Editing a minibinder against an SDR family oxidoreductase

The target was an oxidoreductase of the short-chain dehydrogenase/reductase (SDR) family. Its site consisted of a helical stretch and neighboring loops, where acidic side chains bordered a nonpolar patch.

Target sequence: MSTSRTPVRCSVRVSMSREKPNPDGHRNRRRVRAMTEGATGRVAVVTGGSRGIGRAIAERLAADGHRVVVIDVDAAVEEVARSAGWRGIVADVSDEAAVDGAFASILEQEGRVDVLVNNAALTGVHRPWESVSVADWDELMAVNLRSVFLCSRAAARDMRERRWGRIVNISSVTFALGMRNLVDYVASKGGVVGFTRAFAREVGQDFITVNAVSPGSIQTEADIANFPDQDAIAAAQAEVQALPRRGMPADIAAAVSFLAGDDASFITGQTLGVDGGWIMA

Starting minibinder, 64 residues: MERSIERFRAAYRRFIARVEDVLDRAGEMDPEEVERRIGRHVSTFLYIYDLRRMAHGDAIDRVL

Folding the sequences together gives this model.
Amino acid sequence: MSTSRTPVRCSVRVSMSREKPNPDGHRNRRRVRAMTEGATGRVAVVTGGSRGIGRAIAERLAADGHRVVVIDVDAAVEEVARSAGWRGIVADVSDEAAVDGAFASILEQEGRVDVLVNNAALTGVHRPWESVSVADWDELMAVNLRSVFLCSRAAARDMRERRWGRIVNISSVTFALGMRNLVDYVASKGGVVGFTRAFAREVGQDFITVNAVSPGSIQTEADIANFPDQDAIAAAQAEVQALPRRGMPADIAAAVSFLAGDDASFITGQTLGVDGGWIMA
Amino acid sequence: MERSIERFRAAYRRFIARVEDVLDRAGEMDPEEVERRIGRHVSTFLYIYDLRRMAHGDAIDRVL
Repeated sequence: MSTSRTPVRCSVRVSMSREKPNPDGHRNRRRVRAMTEGATGRVAVVTGGSRGIGRAIAERLAADGHRVVVIDVDAAVEEVARSAGWRGIVADVSDEAAVDGAFASILEQEGRVDVLVNNAALTGVHRPWESVSVADWDELMAVNLRSVFLCSRAAARDMRERRWGRIVNISSVTFALGMRNLVDYVASKGGVVGFTRAFAREVGQDFITVNAVSPGSIQTEADIANFPDQDAIAAAQAEVQALPRRGMPADIAAAVSFLAGDDASFITGQTLGVDGGWIMA
Repeated sequence: MERSIERFRAAYRRFIARVEDVLDRAGEMDPEEVERRIGRHVSTFLYIYDLRRMAHGDAIDRVL
């Protein structure tokens, strides 16, 4: 019974930037943890935030003190957000007008975007490359890759005005592995890494960092639904990972929390593997 | 290796049994639902197979 929950603050007082230019840091040696755990009043946007990894990321960023906005194509996102004290927006992140409208609404209602987590994706289905149609390919690229560009562009326009921002993109271990039977998914997640590197160089002058997290085998609701023999997967994963267990959404959320915080201010253009030691690159 | 091969063969037998169960009940479902269920089982086994190949190389192909 120990955990007190920080309530979501619905009204964020816009502080002048006193904290940044003020040399009050002389008193920080014993309170560095308090300064690094979160920036009160920061707004974090998580795409694909209604379930799985995205929901765990949203929960962690809220616990860190962010005001959280979740975007999902699934209308259930509104109830998920309401129950959690977040803002929920129903939008298809592969659609330019929907993305631009969503970010205009966020700026109107929250006043800023400080953190963007690009997590929305279609999960890969293992199948032979011969069975992947052009329509399947295009749909997966639109959701998994174009959405990262659209949301990042929208967020960066605001971040650059305050010369601070964090963009964290969710890639996948499958790209680094060249995983069999996922040719379209692997291509899309490789594109996310390429975008991360290129965009980091473009927006770094505005003190916006752009990084990727590359999850390994994470047991989500979608994973359980798509892969019925969970015990066999766990046993097989234990043989290819240094840490002999399945990853959980909270493992990814912890890495995102670090990359979204003040302590990651000199890390940009990087891809962090969070995979139990499945790949070491 | 021996335990890994045994686990892989057990996963193969479970995969076959699950596919057979779907087929035994196919008359209770429309054809698209049958196809979706078989597809999930096939996808699951391909995933397990790929992991076993990563751990043990192409020699695993011969144990079935």

All structures were computed, and each outcome reflected a model's assessment of the interface rather than a measurement. The binder's second helix lay across target F227, P228, I233, A236 and W278, while its first helix reached target D229 and E239. Each step edited the reference, meaning the best design so far, and was compared with it.

Step 1. The edits were R to S at position 40, S to R at 43 and L to Y at 51, all in the second helix. R40 had touched target N226 and P228, S43 target H126, and L51 target A236, Q237 and W278. Modeling suggested that the trio loosened binding greatly, and it was dropped. No reliable pose emerged, so no single edit could be blamed.

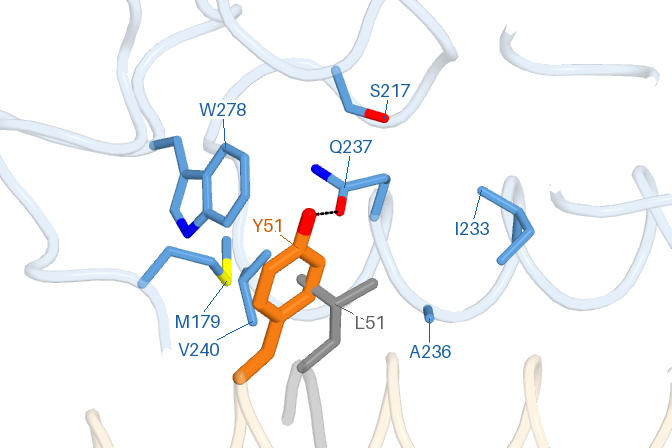
L to Y at position 51, with the old side chain gray, the new one orange, and target residues including A236, Q237 and W278 blue. Here and below, any dashes link polar atoms that lie close in one sampled model; a bond that most other predictions lack is treated as absent in the text.

Step 2. This step changed S to R at position 4, I to N at 48 and M to L at 54. S4 had hydrogen-bonded to target E239, I48 had met target A232 and I233, and M54 target L177, M179 and W278. With these edits in the sequence, predicted affinity was far lower, and the reference stood. The binder's placement was too uncertain to show why.

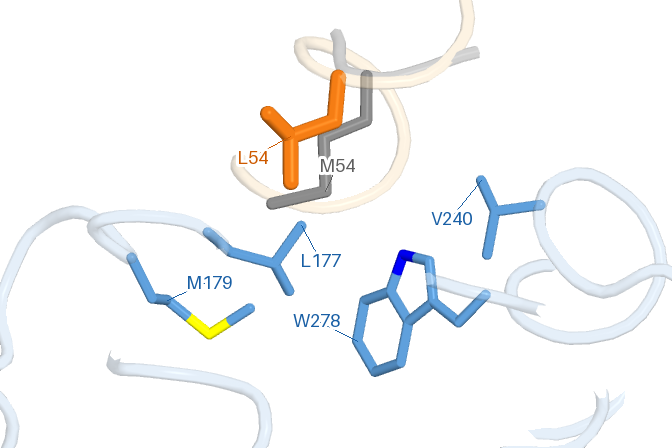
M to L at position 54, beside target L177, M179 and W278.

Step 3. The edit was Y to R at position 47, in the second helix. The tyrosine had rested against target H126, M179, F227 and I233 and hydrogen-bonded to S217 and Q237. The modeled interface was plausibly more stable, and this design became the reference. Arginine retained target S217, F227 and I233 and added a salt bridge to D223, while binder A55 gained contact with target E239. The new charge pair probably outweighed both repulsion from nearby target R246 and the hydrogen bonds lost by binder S43 and D50.

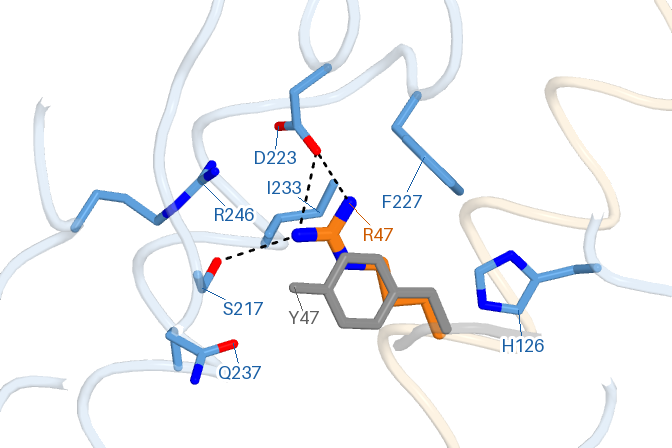
Y to R at position 47, among target S217, D223, F227 and R246.

Step 4. The edits were R to K at position 14, M to Q at 54 and A to D at 55. R14 had formed a salt bridge with target D229, while M54 and A55 had touched target W278 and E239, respectively. The mutant's predicted binding was sharply diminished, and it was discarded. The model found no dependable pose. An aspartate beside target E239 might have been repelled, but that edit was never isolated.

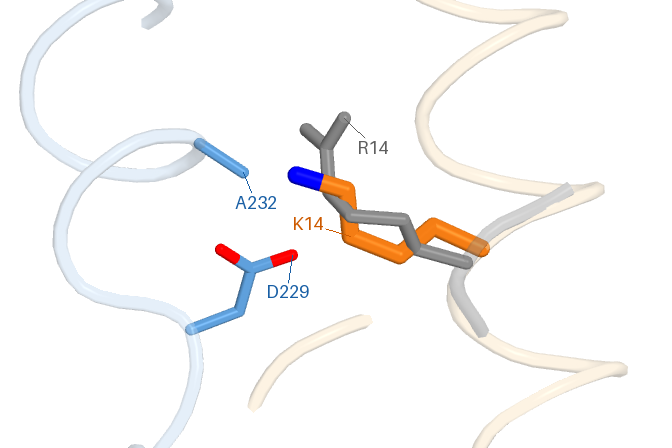
R to K at position 14, near target D229 and A232.

Step 5. M to L at position 54 was tried alone, replacing a side chain that lay against target W278. This sequence was predicted to bind more loosely, so methionine stayed. Leucine only grazed target V240, and binder A55 lost contact with target E239. Although similarly nonpolar, the shorter, branched side chain apparently could not reach the tryptophan.

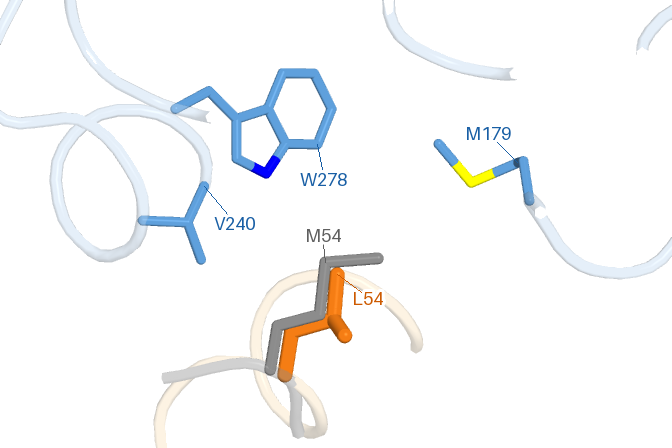
M to L at position 54, with target M179, V240 and W278.

Step 6. This step changed R to K at position 7, R to I at 40 and R to Y at 52. R7 and R52 had both formed salt bridges with target E239. R52 had also touched target A236, and R40 target N226 and P228. The modeled complex suggested tighter binding, and all three edits entered the reference. K7 made no lasting contact, I40 met target P228, and Y52 lay over target A236 and E239. Nonpolar packing may have more than repaid two lost salt bridges, though no edit could be credited individually.

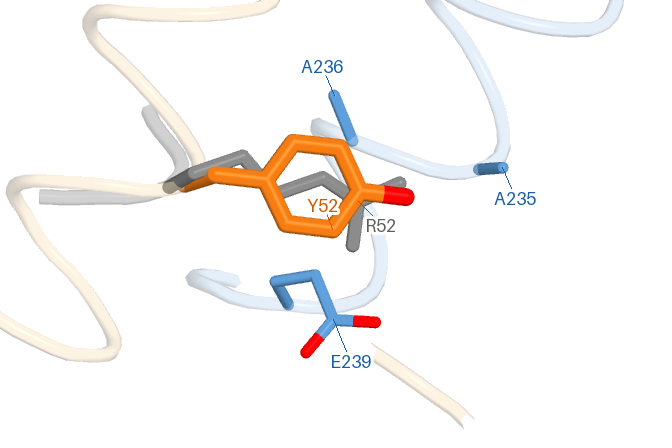
R to Y at position 52, beside target A235, A236 and E239.

Step 7. The edits were S to V at position 43, Y to V at 52 and A to H at 55. S43 had brushed target F227, Y52 had covered target A236 and E239, and A55 had met the same glutamate. Once these were in place, expected affinity was much lower, and none was kept. No trustworthy pose remained to explain it, although valine's poor fit to helices may have contributed.

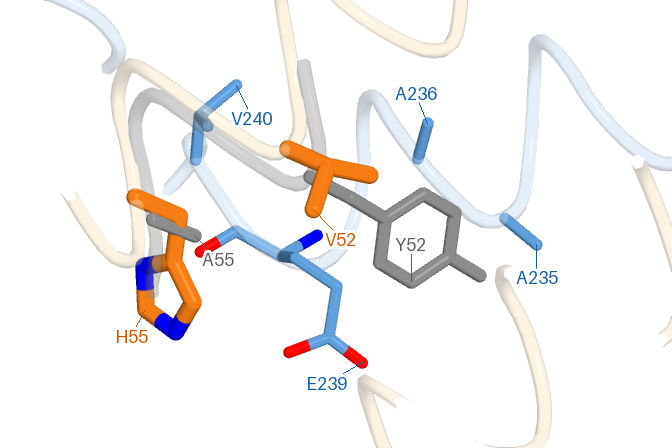
A to H at position 55 and Y to V at 52, near target A236, E239 and V240.

Step 8. The edit was M to Y at position 54, the methionine next to target W278. The computed interface was plausibly less stable, and the reference held. Tyrosine leaned on target L177 and V240 instead. As with leucine, losing the tryptophan contact seemed to be the cost.

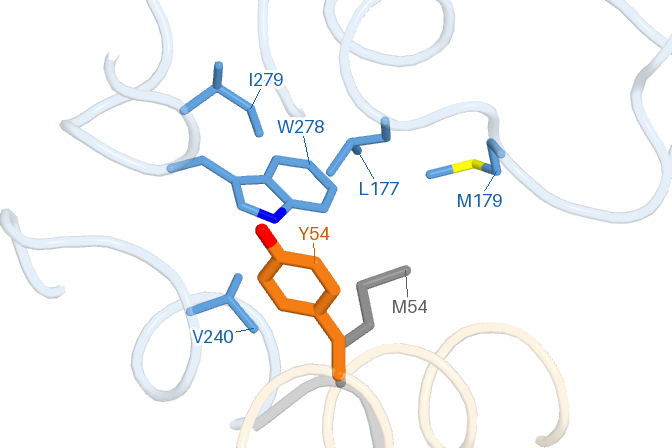
M to Y at position 54, among target L177, V240 and W278.

Step 9. S to N at position 4 replaced a first-helix residue that hydrogen-bonded to target E239. Binding by this mutant was diminished in the prediction, so serine remained. Asparagine kept the hydrogen bond and added packing against the glutamate, so the contacts did not explain the loss.

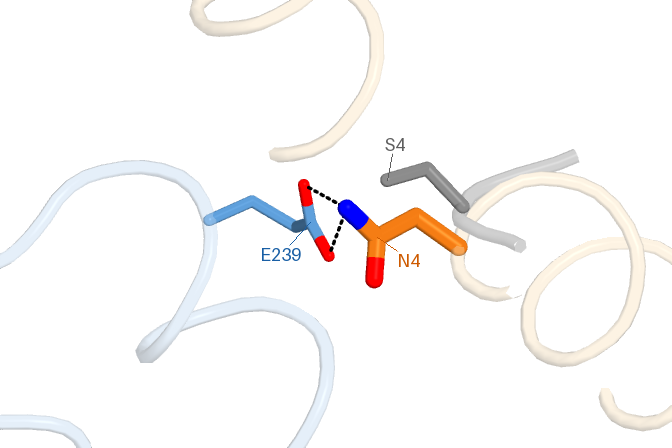
S to N at position 4, beside target E239.

Step 10. M to Q at position 54 put a polar group where methionine had touched target W278. The sequence was predicted to bind about as tightly as the reference, which was retained. Glutamine rested against target V240 and hydrogen-bonded to W278. This suggested that reaching the tryptophan with a long, flexible side chain mattered more than being nonpolar.

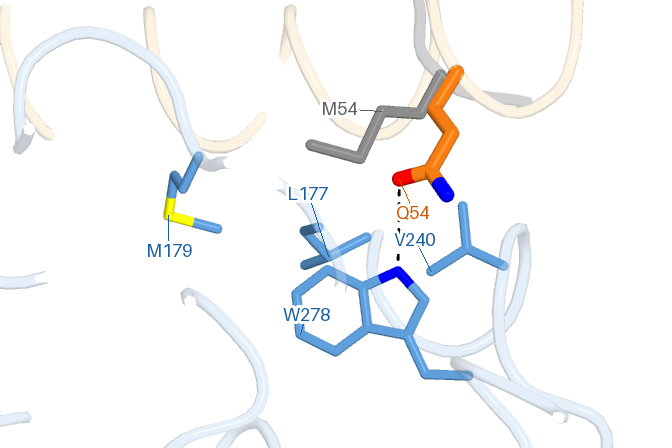
M to Q at position 54, with target V240 and W278.

Step 11. The edits were A to L at position 11, L to K at 51 and M to I at 54. A11 had skimmed target A232, L51 had nestled among target A236, Q237, V240 and W278, and M54 had shared that tryptophan. Modeling suggested far looser binding, and the edits were dropped. No reliable pose was obtained. Burying a lysine charge at 51 was one possible cause, inseparable from the other edits.

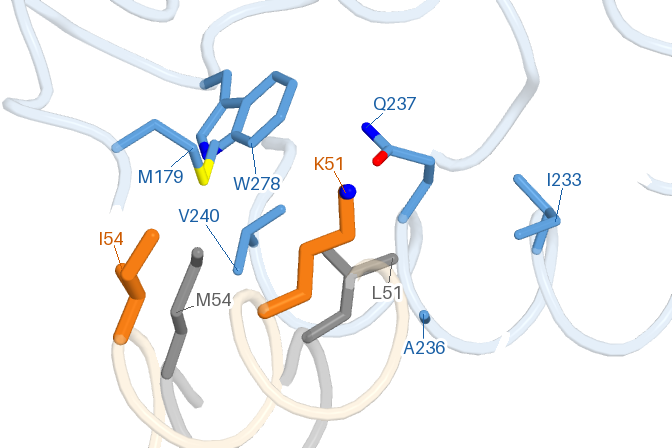
L to K at position 51 and M to I at 54, near target A236, V240 and W278.

Step 12. I to L at position 40 exchanged a residue touching target P228 for its isomer. With leucine present, predicted affinity was essentially unchanged, and the reference kept isoleucine. Leucine reached target N226 as well as P228, and binder T44 gained a hydrogen bond to that proline's backbone. Either aliphatic shape seemed adequate here, and the added contacts brought no evident benefit.

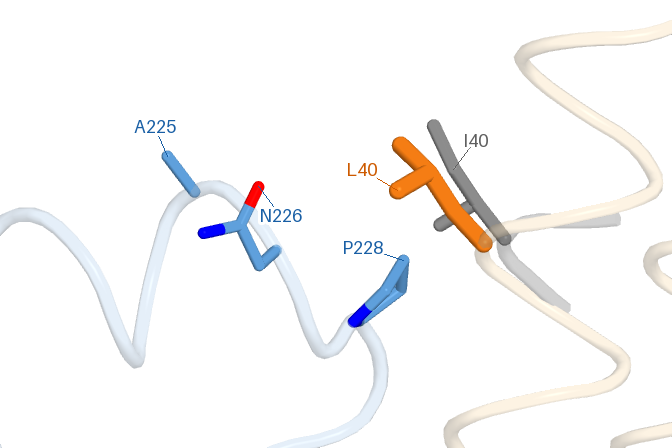
I to L at position 40, beside target N226 and P228.

Step 13. I to G at position 48 removed a side chain seated on target A232 and I233. The predicted interface was plausibly less stable, so isoleucine stayed. Glycine scarcely reached target I233 and A236, and binder T44 lost its packing against target P228. The edit probably left a gap and made the helix more flexible.

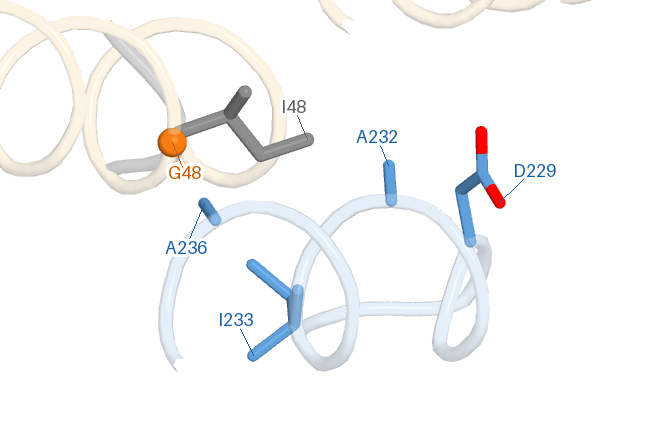
I to G at position 48, facing target A232, I233 and A236.

Step 14. The edit was L to Q at position 51, where leucine had contacted target A236, Q237, V240 and W278. The mutant's modeled binding was diminished, and it was set aside. Glutamine still met target A236 and W278 and hydrogen-bonded to Q237, while the contact with target V240 passed to binder M54. The new bond likely did not repay stripping water from an amide in this largely nonpolar spot.

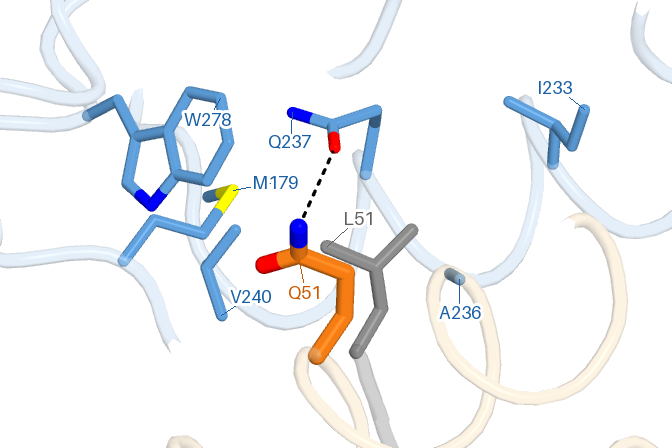
L to Q at position 51, among target A236, Q237, V240 and W278.

Step 15. This step changed D to P at position 30, I to L at 40 and V to A at 63. I40 had touched target P228, whereas D30, in a loop, and V63, in the third helix, had no persistent target partner. The sequence was predicted to bind more tightly and became the reference. L40 met target N226 and P228, and the other two still made no stable contact. Since leucine alone had been neutral, the contacts did not explain the gain. An effect on the binder's own fold, such as proline stiffening the loop, was possible.

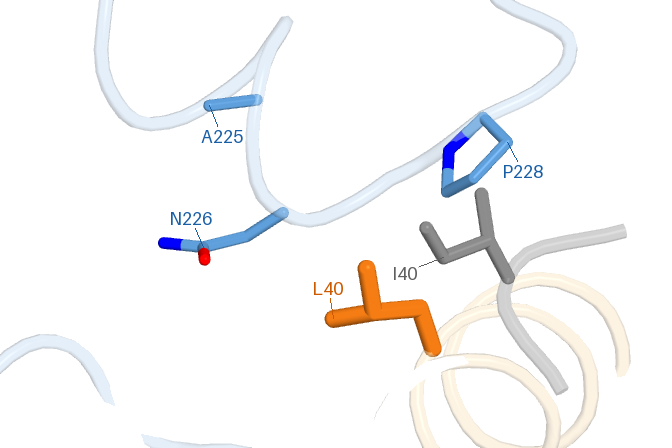
I to L at position 40, with target A225, N226 and P228.

Step 16. T to Y at position 44 replaced a residue tucked against target F227, P228 and I233. The modeled complex suggested looser binding, so threonine stayed. Tyrosine hydrogen-bonded to target D223 and touched N226, F227 and I233. However, binder R18 lost its salt bridge and packing with target D229, and binder L40 lost target P228. The bulky ring probably displaced these neighboring contacts.

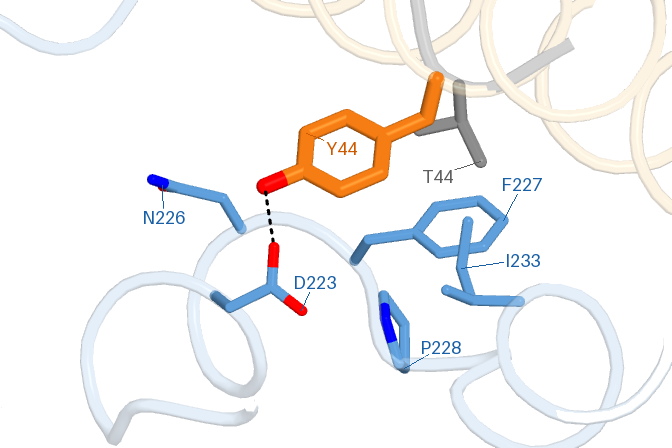
T to Y at position 44, near target D223, F227, P228 and I233.

The best design carried the edits of steps 3, 6 and 15 and was predicted to bind far better than the start, with a confidently modeled interface.

Final sequence: MERSIEKFRAAYRRFIARVEDVLDRAGEMPPEEVERRIGLHVSTFLRIYDLYRMAHGDAIDRAL

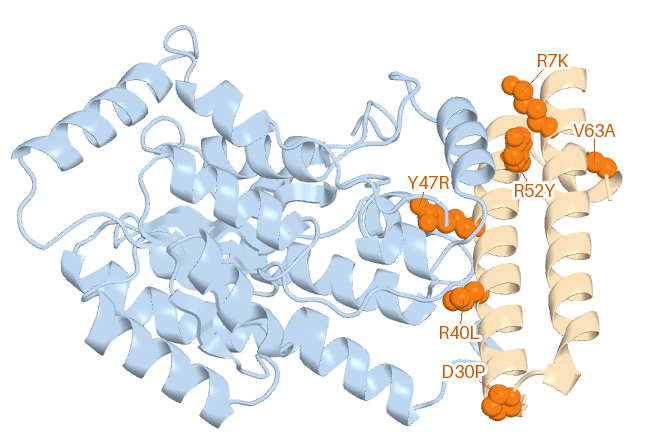
The final complex, with the target pale blue, the binder pale orange and side chains that differ from the start as orange spheres.

The predictions favored a second helix with nonpolar I48 and L51 against the target surface formed by A232, I233, A236 and W278. Around them, they favored a compact residue at binder position 44, arginine at 47 to pair with target D223, and methionine or glutamine at 54 to reach target W278. An aliphatic residue at 40 and tyrosine at 52 belonged to a favored combination, without individual proof. In the best design's first helix, S4 held target E239, and R14 and R18 paired with target D229. The predictions disfavored asparagine at 4, tyrosine at 44, glycine at 48, glutamine at 51, and leucine or tyrosine at 54, even where these offered new contacts.